# Editing a minibinder against a GntR family transcriptional regulator

The target is a GntR family transcriptional regulator from Alcaligenaceae.

Target sequence: MSETAMPAGDPARQQLADRLRDAITEGVYLPGDKLTERELCERFAASRPSMREAIRQLDGEGLLEVAPHRGPAVRAIDEAQFHELHEVRVALQKLAAACFAMRGTPEQMDAFALRIDEFEQALVSRDVPRIRATKHQLFEAFIAGARNEPLAAFIRKINARLGFLWASSMNHPNRPAESVDEFHRLLGAIRERDPEAAQAAIVLQNQRARAVGLHALELFQKRRASP

Starting binder sequence: MTLRELAEEILKNKGFTPETVEEIVRIAEEELRKSAGDEEKRKETLEEVLEVLEYLIEKAEKSKNPKDQEFALSLYAIYVYFFVRYA

Here is the predicted structure of the unmutated complex.
């Protein structure tokens, strides 16, 4: 069976698995949420065979779990797993920042800067879909600048495992300038080709992210994410 | 009781406690549920919920009481929950 012939960059050509992974990463589906193939097919405008393949792929990546008598569910994490995953994420992000400072092209630095500006505009607008999209694009530009494909893959996996818990620090509702300042500090270190300063910027950025993520985990455990 | 009324009561009398944080979530979800049949009203209700949460976060962060400052993290988690789940 041949692959799709749709043009590159067309939204219809985006792999279904990538779209579902993004939804998990952005918190549309929370850890422990139970899903149905019918709902997923409707939301993503996808056929059942295509959705089954996407689900199988994400199960293999550890993002979903599938049981014989139940539909797919977003794999839950507990507090111990949160701390372990966060630890790995910070280490990987520090390496990415150092790589970006050492290897990034001026064009990649400019692309990252553009995404920071777009994210700031989205925060000011309070347009949630736009904030989520610009946040995703901002992180993709960051990991692209690191010029390390295995690292990019691991970061995407960790971010998806943490999901919404990873996302919380980036959407500071009353401190959009602080969120943006943190990214400009990182960009400045990268432009100066200073990997130690870039790593330090990552550490400072993630101190609050850990605390907010832990509170978010506690909230979801109390409320059960499933309707 | 509306979420704005609870916010005023928190600032005047109750303070930031685990009970008031849980009440914020309960009231906000109830208000969003009431608007479920009307997309324009739902969007307006969500905007109001987020505005009240932003106000409470600001007050908690600027409070001289260290416990209030600590509760700002819980309010952030609530804000992001509504931001992502209901928008």
């Amino acid at each position: 069976m041949s692959e799709t012939a749709m043009p590159a960059g067309d939204p219809a050509r985006q792999q279904l698995a990538d779209r579902l992974r993004d939804a998990i990463t952005e918190g549309v589906y929370l850890p422990g949420d139970k899903l149905t193939e019918r709902e997923l097919c409707e939301r993503f405008a996808a056929s059942r065979p295509s959705m089954r393949e996407a689900i199988r792929q994400l199960d293999g990546e550890g993002l979903l779990e599938v049981a014989p008598h139940r539909g797919p569910a977003v794999r839950a994490i507990d507090e111990a797993q949160f701390h372990e995953l966060h630890e790995v994420r910070v280490a990987l992000q520090k390496l990415a920042a150092a790589c970006f400072a050492m290897r990034g092209t001026p064009e990649q630095m400019d692309a990252f800067a553009l995404r920071i500006d777009e994210f700031e505009q989205a925060l000011v607008s309070r347009d949630v879909p736009r904030i989520r999209a610009t946040k995703h694009q901002l992180f993709e530009a960051f990991i692209a600048g690191a010029r390390n494909e295995p690292l990019a893959a691991f970061i995407r996996k960790i971010n998806a495992r943490l999901g919404f818990l990873w996302a919380s620090s980036m959407n500071h509702p009353n401190r959009p300038a602080e969120s943006v300042d943190e990214f400009h500090r990182l960009l400045g270190a990268i432009r100066e080709r200073d990997p130690e300063a870039a790593q330090a910027a990552i550490v400072l950025q993630n101190q609050r992210a850990r605390a907010v993520g832990l509170h978010a985990l506690e909230l979801f455990q109390k409320r059960r994410a499933s309707p | 009781m509306t979420l704005r009324e609870l916010a005023e009561e928190i600032l005047k009398n109750k303070g930031f406690t685990p009970e008031t944080v849980e009440e914020i979530v309960r009231i906000a979800e109830e208000e969003l549920r009431k608007s479920a049949g009307d997309e324009e009203k739902r969007k307006e209700t969500l905007e109001e919920v987020l505005e009240v949460l932003e106000y409470l976060i600001e007050k908690a962060e600027k409070s001289k009481n260290p416990k209030d400052q600590e509760f700002a993290l819980s309010l952030y988690a609530i804000y992001v929950y509504f931001f992502v789940r209901y928008a």

All structures and effects on binding described here are computational predictions, not laboratory measurements.

## The face of binder helix 4

The first design changes binder Ala77 to Gly and scores far above the starting sequence. In helix 4, the alanine rests against target His215 and Ala216, whereas glycine only grazes them. Although a few contacts elsewhere are lost, binder Val25, Val80 and Val84 gain packing against target Leu219, Ala216 and Phe220, respectively. Removing the methyl group probably lets the helices settle closer together. This design becomes the template, the running best on which edits are made.

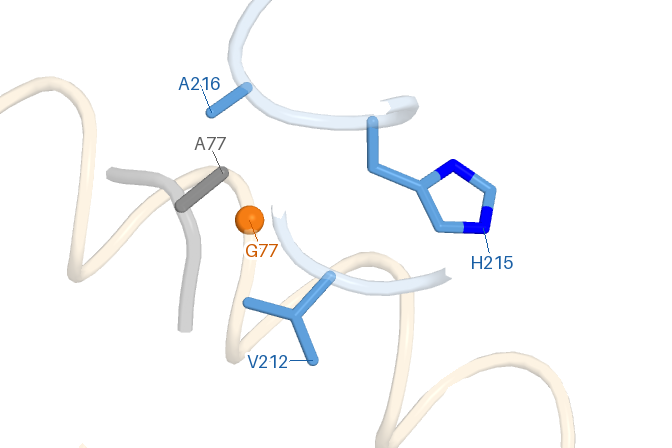
Binder Ala77 to Gly beside target Val212, His215 and Ala216, with the old side chain in gray, the new one in orange and target residues in blue. Here and below, any dashes link polar atoms that lie close in one sampled model; the text follows the consensus of the predictions, so the two can differ.

Changing Glu54 to Leu together with Gly77 to Tyr gives a design that scores far below the template. No reliable binding arrangement is predicted. Leucine cannot keep the salt bridge from Glu54, in binder helix 3, to target Arg126, and tyrosine probably crowds the target helix around Ala216. Either edit could be responsible.

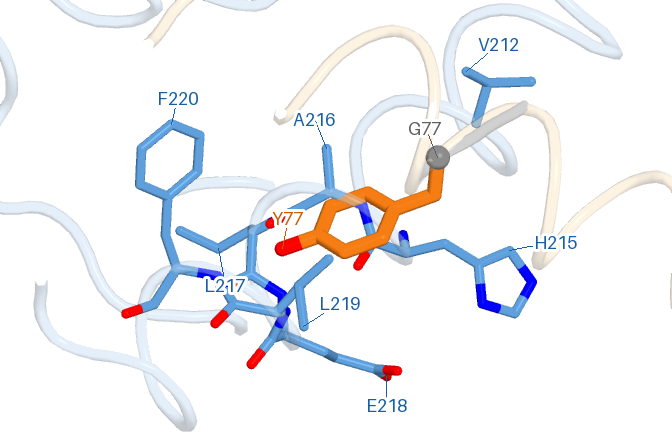
Binder Gly77 to Tyr, overlaid on the template's pose, near target Val212, His215, Ala216 and Leu219.

With Val80 to Gln and Tyr81 to Trp, the design scores far below the template and cannot be placed with confidence. In the template, Val80 fits against target Ser168 and Ala216, while Tyr81 lies on Leu219, Phe220 and Arg223. A longer, polar amide or a broader ring may disturb this fit, but their effects are not separated.

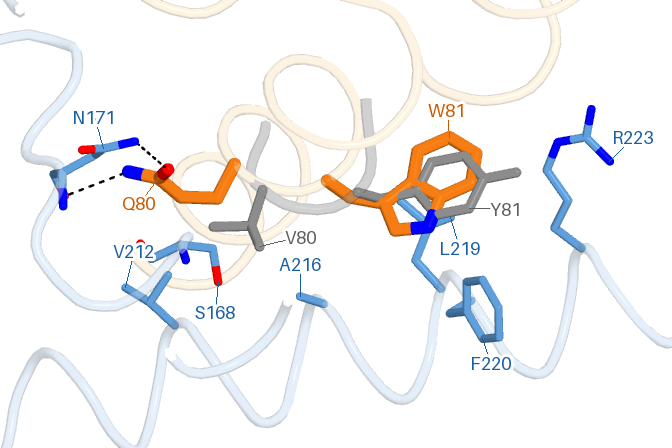
Binder Val80 to Gln and Tyr81 to Trp, with target Ser168, Ala216, Leu219, Phe220 and Arg223.

The single edit Ser74 to Met scores above the template and is carried forward. Serine scarcely reaches target His215, but methionine packs against it, with no other change in contacts. The likely benefit is a flexible, nonpolar side chain long enough to cover part of the histidine ring.

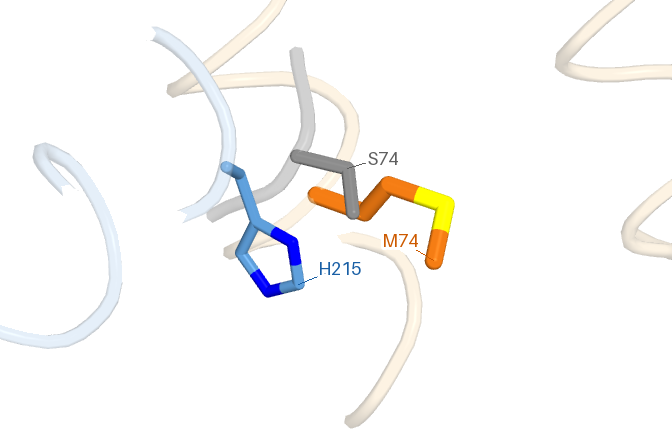
Binder Ser74 to Met next to target His215.

A design with Val80 to Tyr scores below the template. Tyrosine keeps the contact with target Ser168, packs against Phe164 and hydrogen-bonds to that residue's backbone, but gives up Ala216. The salt bridge from binder Glu61 to target Arg208 also disappears. Despite the new hydrogen bonds here and elsewhere, compact valine appears to suit this space better.

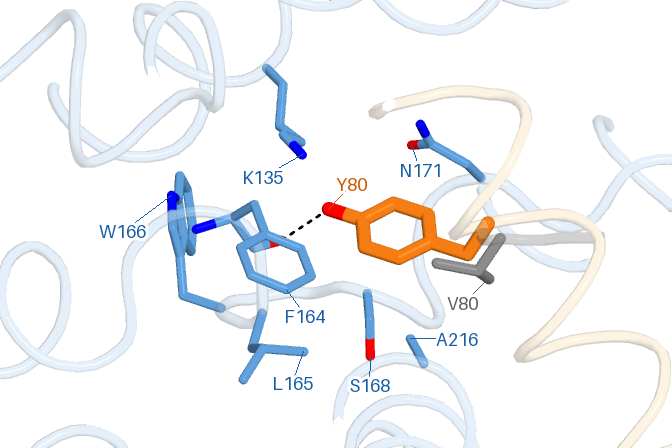
Binder Val80 to Tyr among target Phe164, Leu165, Ser168 and Ala216.

Combining Ile78 to Ala with Val84 to Ala scores above the template, and both edits are retained. Ala78 largely withdraws from target Leu219. Ala84 leaves target Phe220 but keeps its packing on Phe164 and its backbone hydrogen bond to Arg132. These reduced contacts do not explain the gain. Alanine favors a helix more than the branched residues it replaces, which may contribute, but neither edit is tested alone.

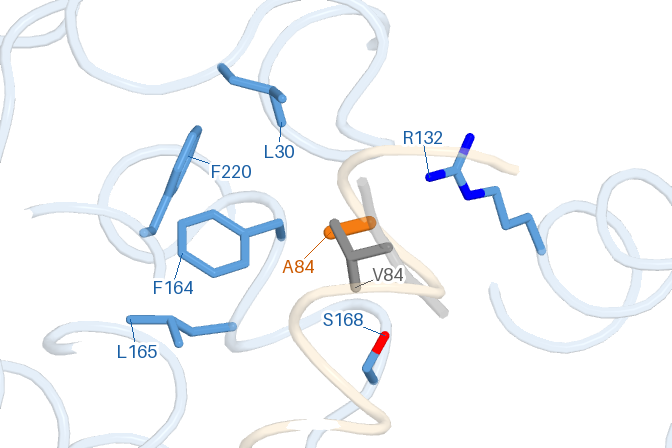
Binder Val84 to Ala near target Leu30, Arg132, Phe164 and Phe220.

## Around target Leu219 and Pro173

The design carrying Val25 to Trp and Ala78 to Met scores far below the template, with no dependable model of the complex. In the template, Val25 of binder helix 2 touches target Leu219 and Arg223, and Ala78 sits just beside the same leucine. Enlarging both side chains plausibly overfills this region, although both remain hydrophobic.

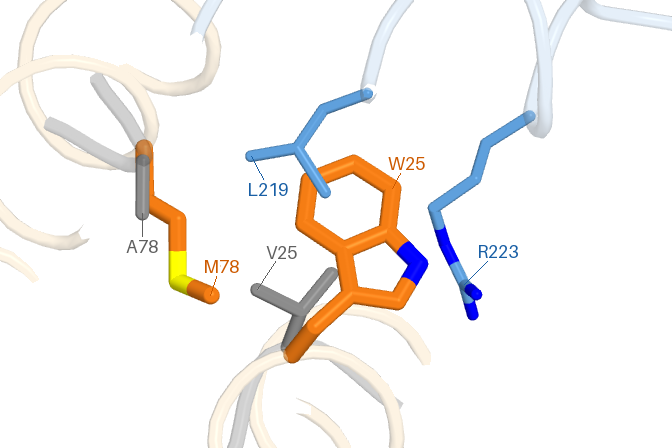
Binder Val25 to Trp and Ala78 to Met, superimposed on the template's pose, with target Leu219 and Arg223.

Glu61 to Lys paired with Tyr81 to Asp scores far below the template and leaves the binder's position uncertain. Glu61, in helix 3, forms salt bridges with target Arg175 and Arg208 and a hydrogen bond with Asn174, so lysine would bring positive charge to an already positive site. Aspartate would replace the ring covering target Leu219 and Phe220 with a short, charged group. Both edits are plausible liabilities.

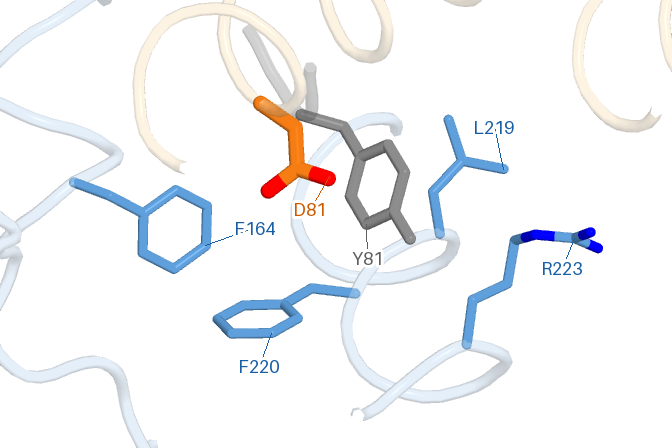
Binder Tyr81 to Asp, placed on the template's pose, near target Leu219, Phe220 and Arg223.

On its own, Tyr79 to Leu scores below the template. The tyrosine, in helix 4, lies against Pro173 in a target loop, while leucine only brushes His172 and Pro173. Binder Tyr76 also loses target Pro173, and binder Phe83 loses its contacts with target Arg132. Aromatic rings often stack well on proline, and leucine seems to lack the reach and flat face needed here.

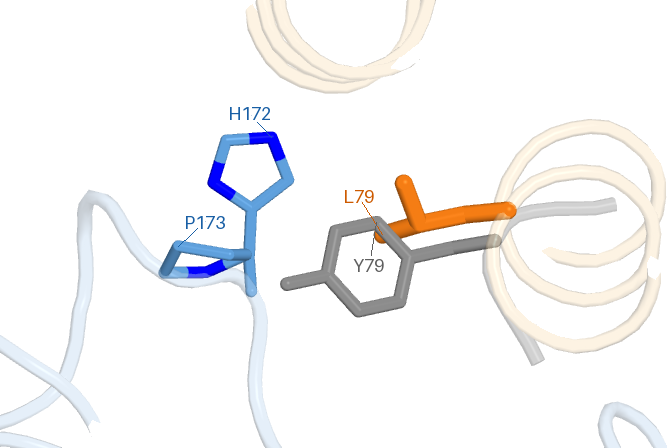
Binder Tyr79 to Leu beside target His172 and Pro173.

Editing Val25 to Thr yields a design that scores below the template. Threonine is similar in shape, but it exchanges packing on target Leu219 and Arg223 for a hydrogen bond to Arg223. More distant contacts from binder Tyr76 and Phe83 are also lost. The result suggests that nonpolar packing is worth more at this position than the added polar bond.

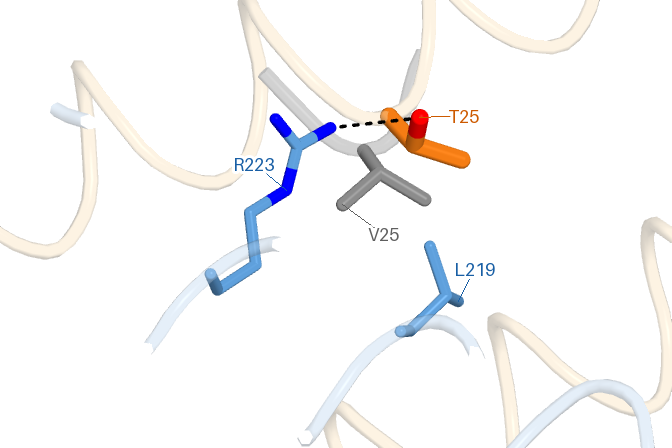
Binder Val25 to Thr with target Leu219 and Arg223.

## The target's Arg175 loop and the Val128 patch

With Glu61 to Asp and Phe83 to Arg, the design scores far below the template. The shorter acid keeps its salt bridge to target Arg175 but loses Arg208 and Asn174. In helix 4, Phe83 contacts target Val128, Ile131 and Arg132, of which arginine retains only Val128. A positive side chain is probably a poor match for a hydrophobic patch bordered by arginine, though the losses at binder position 61 may matter too.

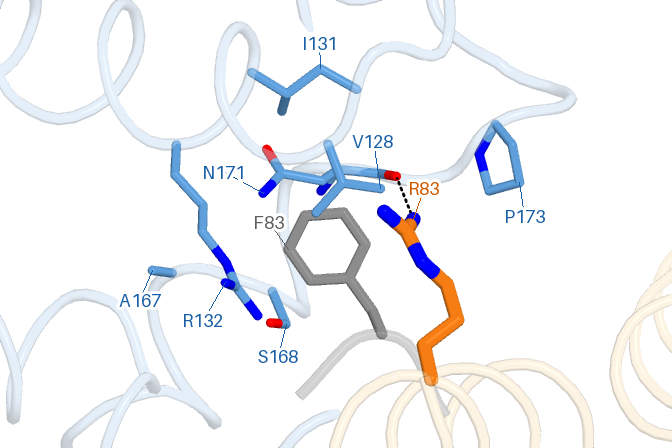
Binder Phe83 to Arg near target Val128, Ile131 and Arg132.

Leu50 to Phe and Glu54 to Asp together score above the template, and both helix 3 edits are adopted. Position 50 stays marginal, moving from slight contact with target Arg126 and Val128 to slight contact with Asn174. The acid at 54 switches its salt bridge from target Arg126 to Arg175 and hydrogen-bonds to Asn174. Binder Tyr76 also gains a hydrogen bond to Arg175, while losing Pro173 and Asn174. A better polar fit to this loop could explain the gain, but neither edit can be credited separately.

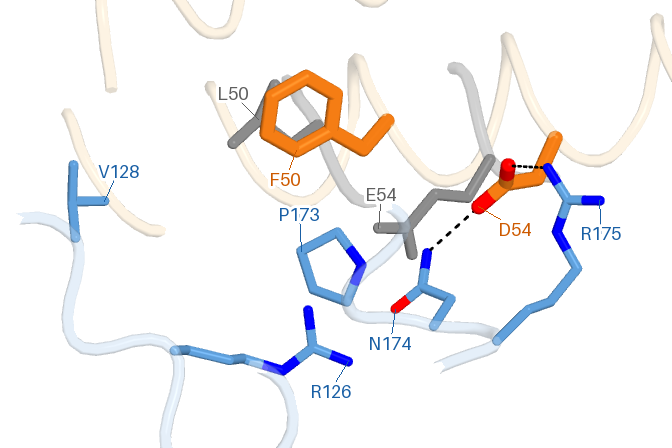
Binder Leu50 to Phe and Glu54 to Asp, with target Arg126, Val128, Pro173, Asn174 and Arg175.

## The middle of binder helix 4 and neighboring helix 2

The design with Gly77 to Pro scores far below the template. Proline presses against target Val212, His215 and Ala216, which glycine only skims, and the binder shifts. Binder Asp54 trades target Arg175 for Arg126, while binder Glu47 and Glu61 lose their salt bridges to Arg126 and Arg208. As with alanine, added bulk probably prevents close approach, and proline may also distort the helix.

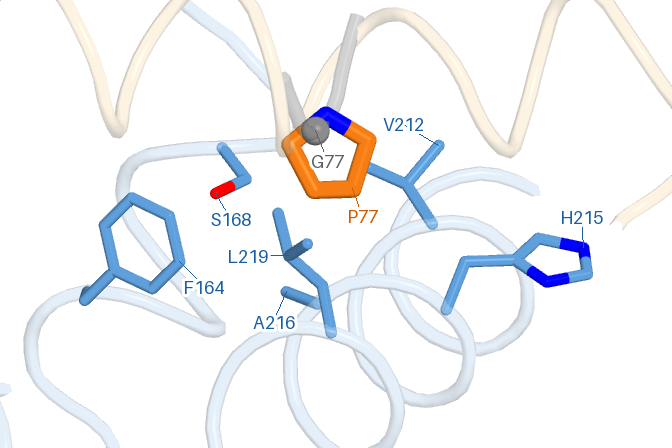
Binder Gly77 to Pro, with the template laid onto the new pose, near target Val212, His215, Ala216 and Leu219.

Changing Tyr76 to Met along with Tyr79 to Ser scores below the template. Methionine preserves the packing on target His172, Arg208 and Val212 but lacks the hydrogen bond to Arg175. Serine makes only glancing contact with target His172 and Pro173, where Tyr79 packs. Each edit removes an attachment to the same loop, and either could account for the decline.

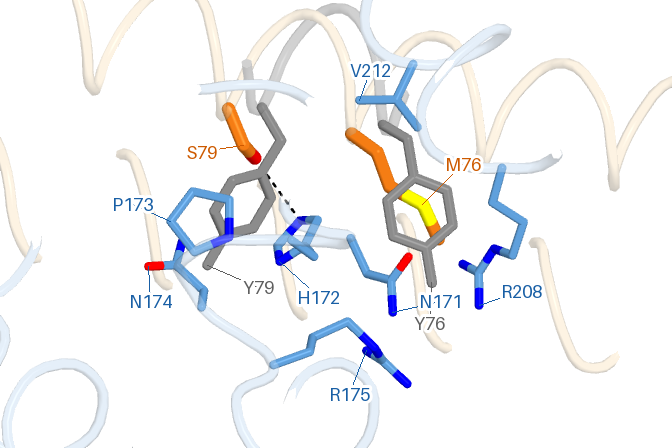
Binder Tyr76 to Met and Tyr79 to Ser, with target His172, Pro173, Arg175, Arg208 and Val212.

Ala28 to Gly scores about level with the template and is not kept. Neither residue at this helix 2 position makes a consistent contact with the target. A hydrogen bond from binder Glu70 to target His215 disappears without evident cost.

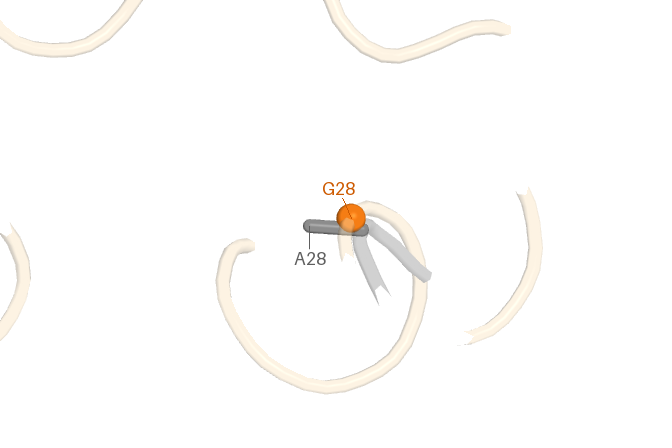
Binder Ala28 to Gly, with no target residue close enough to be drawn.

A design combining Pro18 to Lys with Tyr79 to Ser scores far below the template. Pro18, in helix 2, has no stable target contact, whereas lysine brings a positive charge near target Lys222. Ser79 touches and hydrogen-bonds to target His172 but loses the packing on Pro173. Repulsion may compound the loss of the ring, although the serine edit is never tested alone.

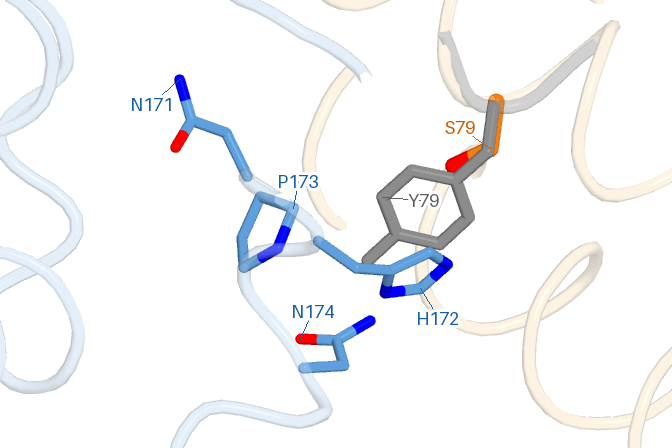
Binder Tyr79 to Ser beside target Asn171, His172, Pro173 and Asn174.

With Ala72 to Lys and Ala78 to Leu, the design scores far below the template. Position 72 has no persistent target contact before or after. Leu78 packs against target Leu219, which alanine hardly reaches, but binder Val25 loses Leu219 and Arg223, and binder Glu22 loses its salt bridge to target Lys222. Leucine may push helix 2 away from the target, though an effect of the new lysine cannot be excluded.

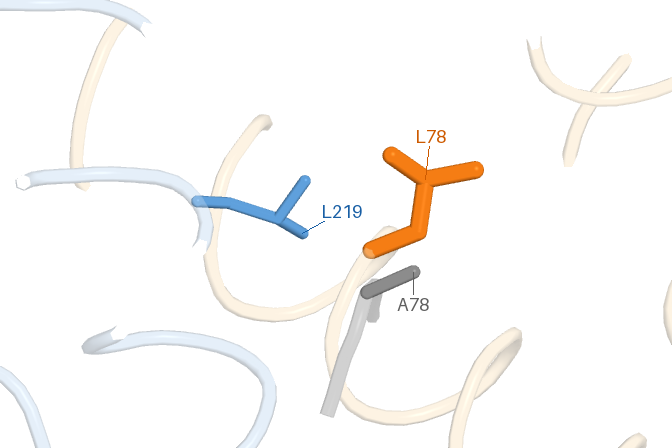
Binder Ala78 to Leu next to target Leu219.

## The interface as a whole

The best design carries Leu50 to Phe, Glu54 to Asp, Ser74 to Met, Ala77 to Gly, Ile78 to Ala and Val84 to Ala. It scores far above the starting binder, and its interface is predicted with confidence.

Final binder sequence: MTLRELAEEILKNKGFTPETVEEIVRIAEEELRKSAGDEEKRKETLEEVFEVLDYLIEKAEKSKNPKDQEFALMLYGAYVYFFARYA

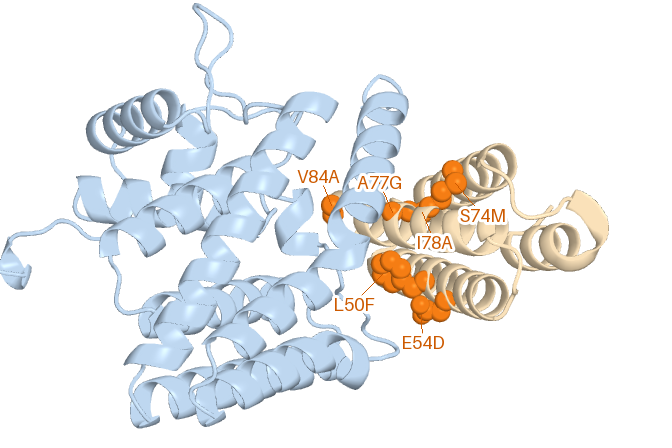
The final complex, with the target in pale blue, the binder in pale orange and side chains that differ from the start as orange spheres.

The predictions favor a binder whose helix 4 carries the interface, with small residues where it comes closest to the target. Glycine is preferred at 77, opposite target His215 and Ala216, and compact valine at 80. Alanines at 78 and 84 are favored as a pair. Larger side chains reach out around them: Met74 to target His215, Tyr76 and Tyr79 to the loop from His172 to Arg175, Tyr81 to Leu219 and Phe220, and Phe83 to Val128 and Ile131. Among these larger residues, only Met74 and Tyr79 are supported by single edits.

On the flanks, the models favor a small hydrophobic residue at binder position 25 and acids facing the target's basic residues. Binder Glu22 and Glu29 pair with target Lys222 and Arg223, while Glu47, Asp54 and Glu61 pair with Arg126, Arg175 and Arg208, respectively.

For predicted binding, the clearest things to avoid are added bulk or proline at binder position 77, a large ring at 80, a polar replacement for Val25 and loss of the ring at 79. Paired edits also argue, less directly, against bulk at 25 and 78, charges in place of the rings at 81 and 83, and lysine near the target's positive residues.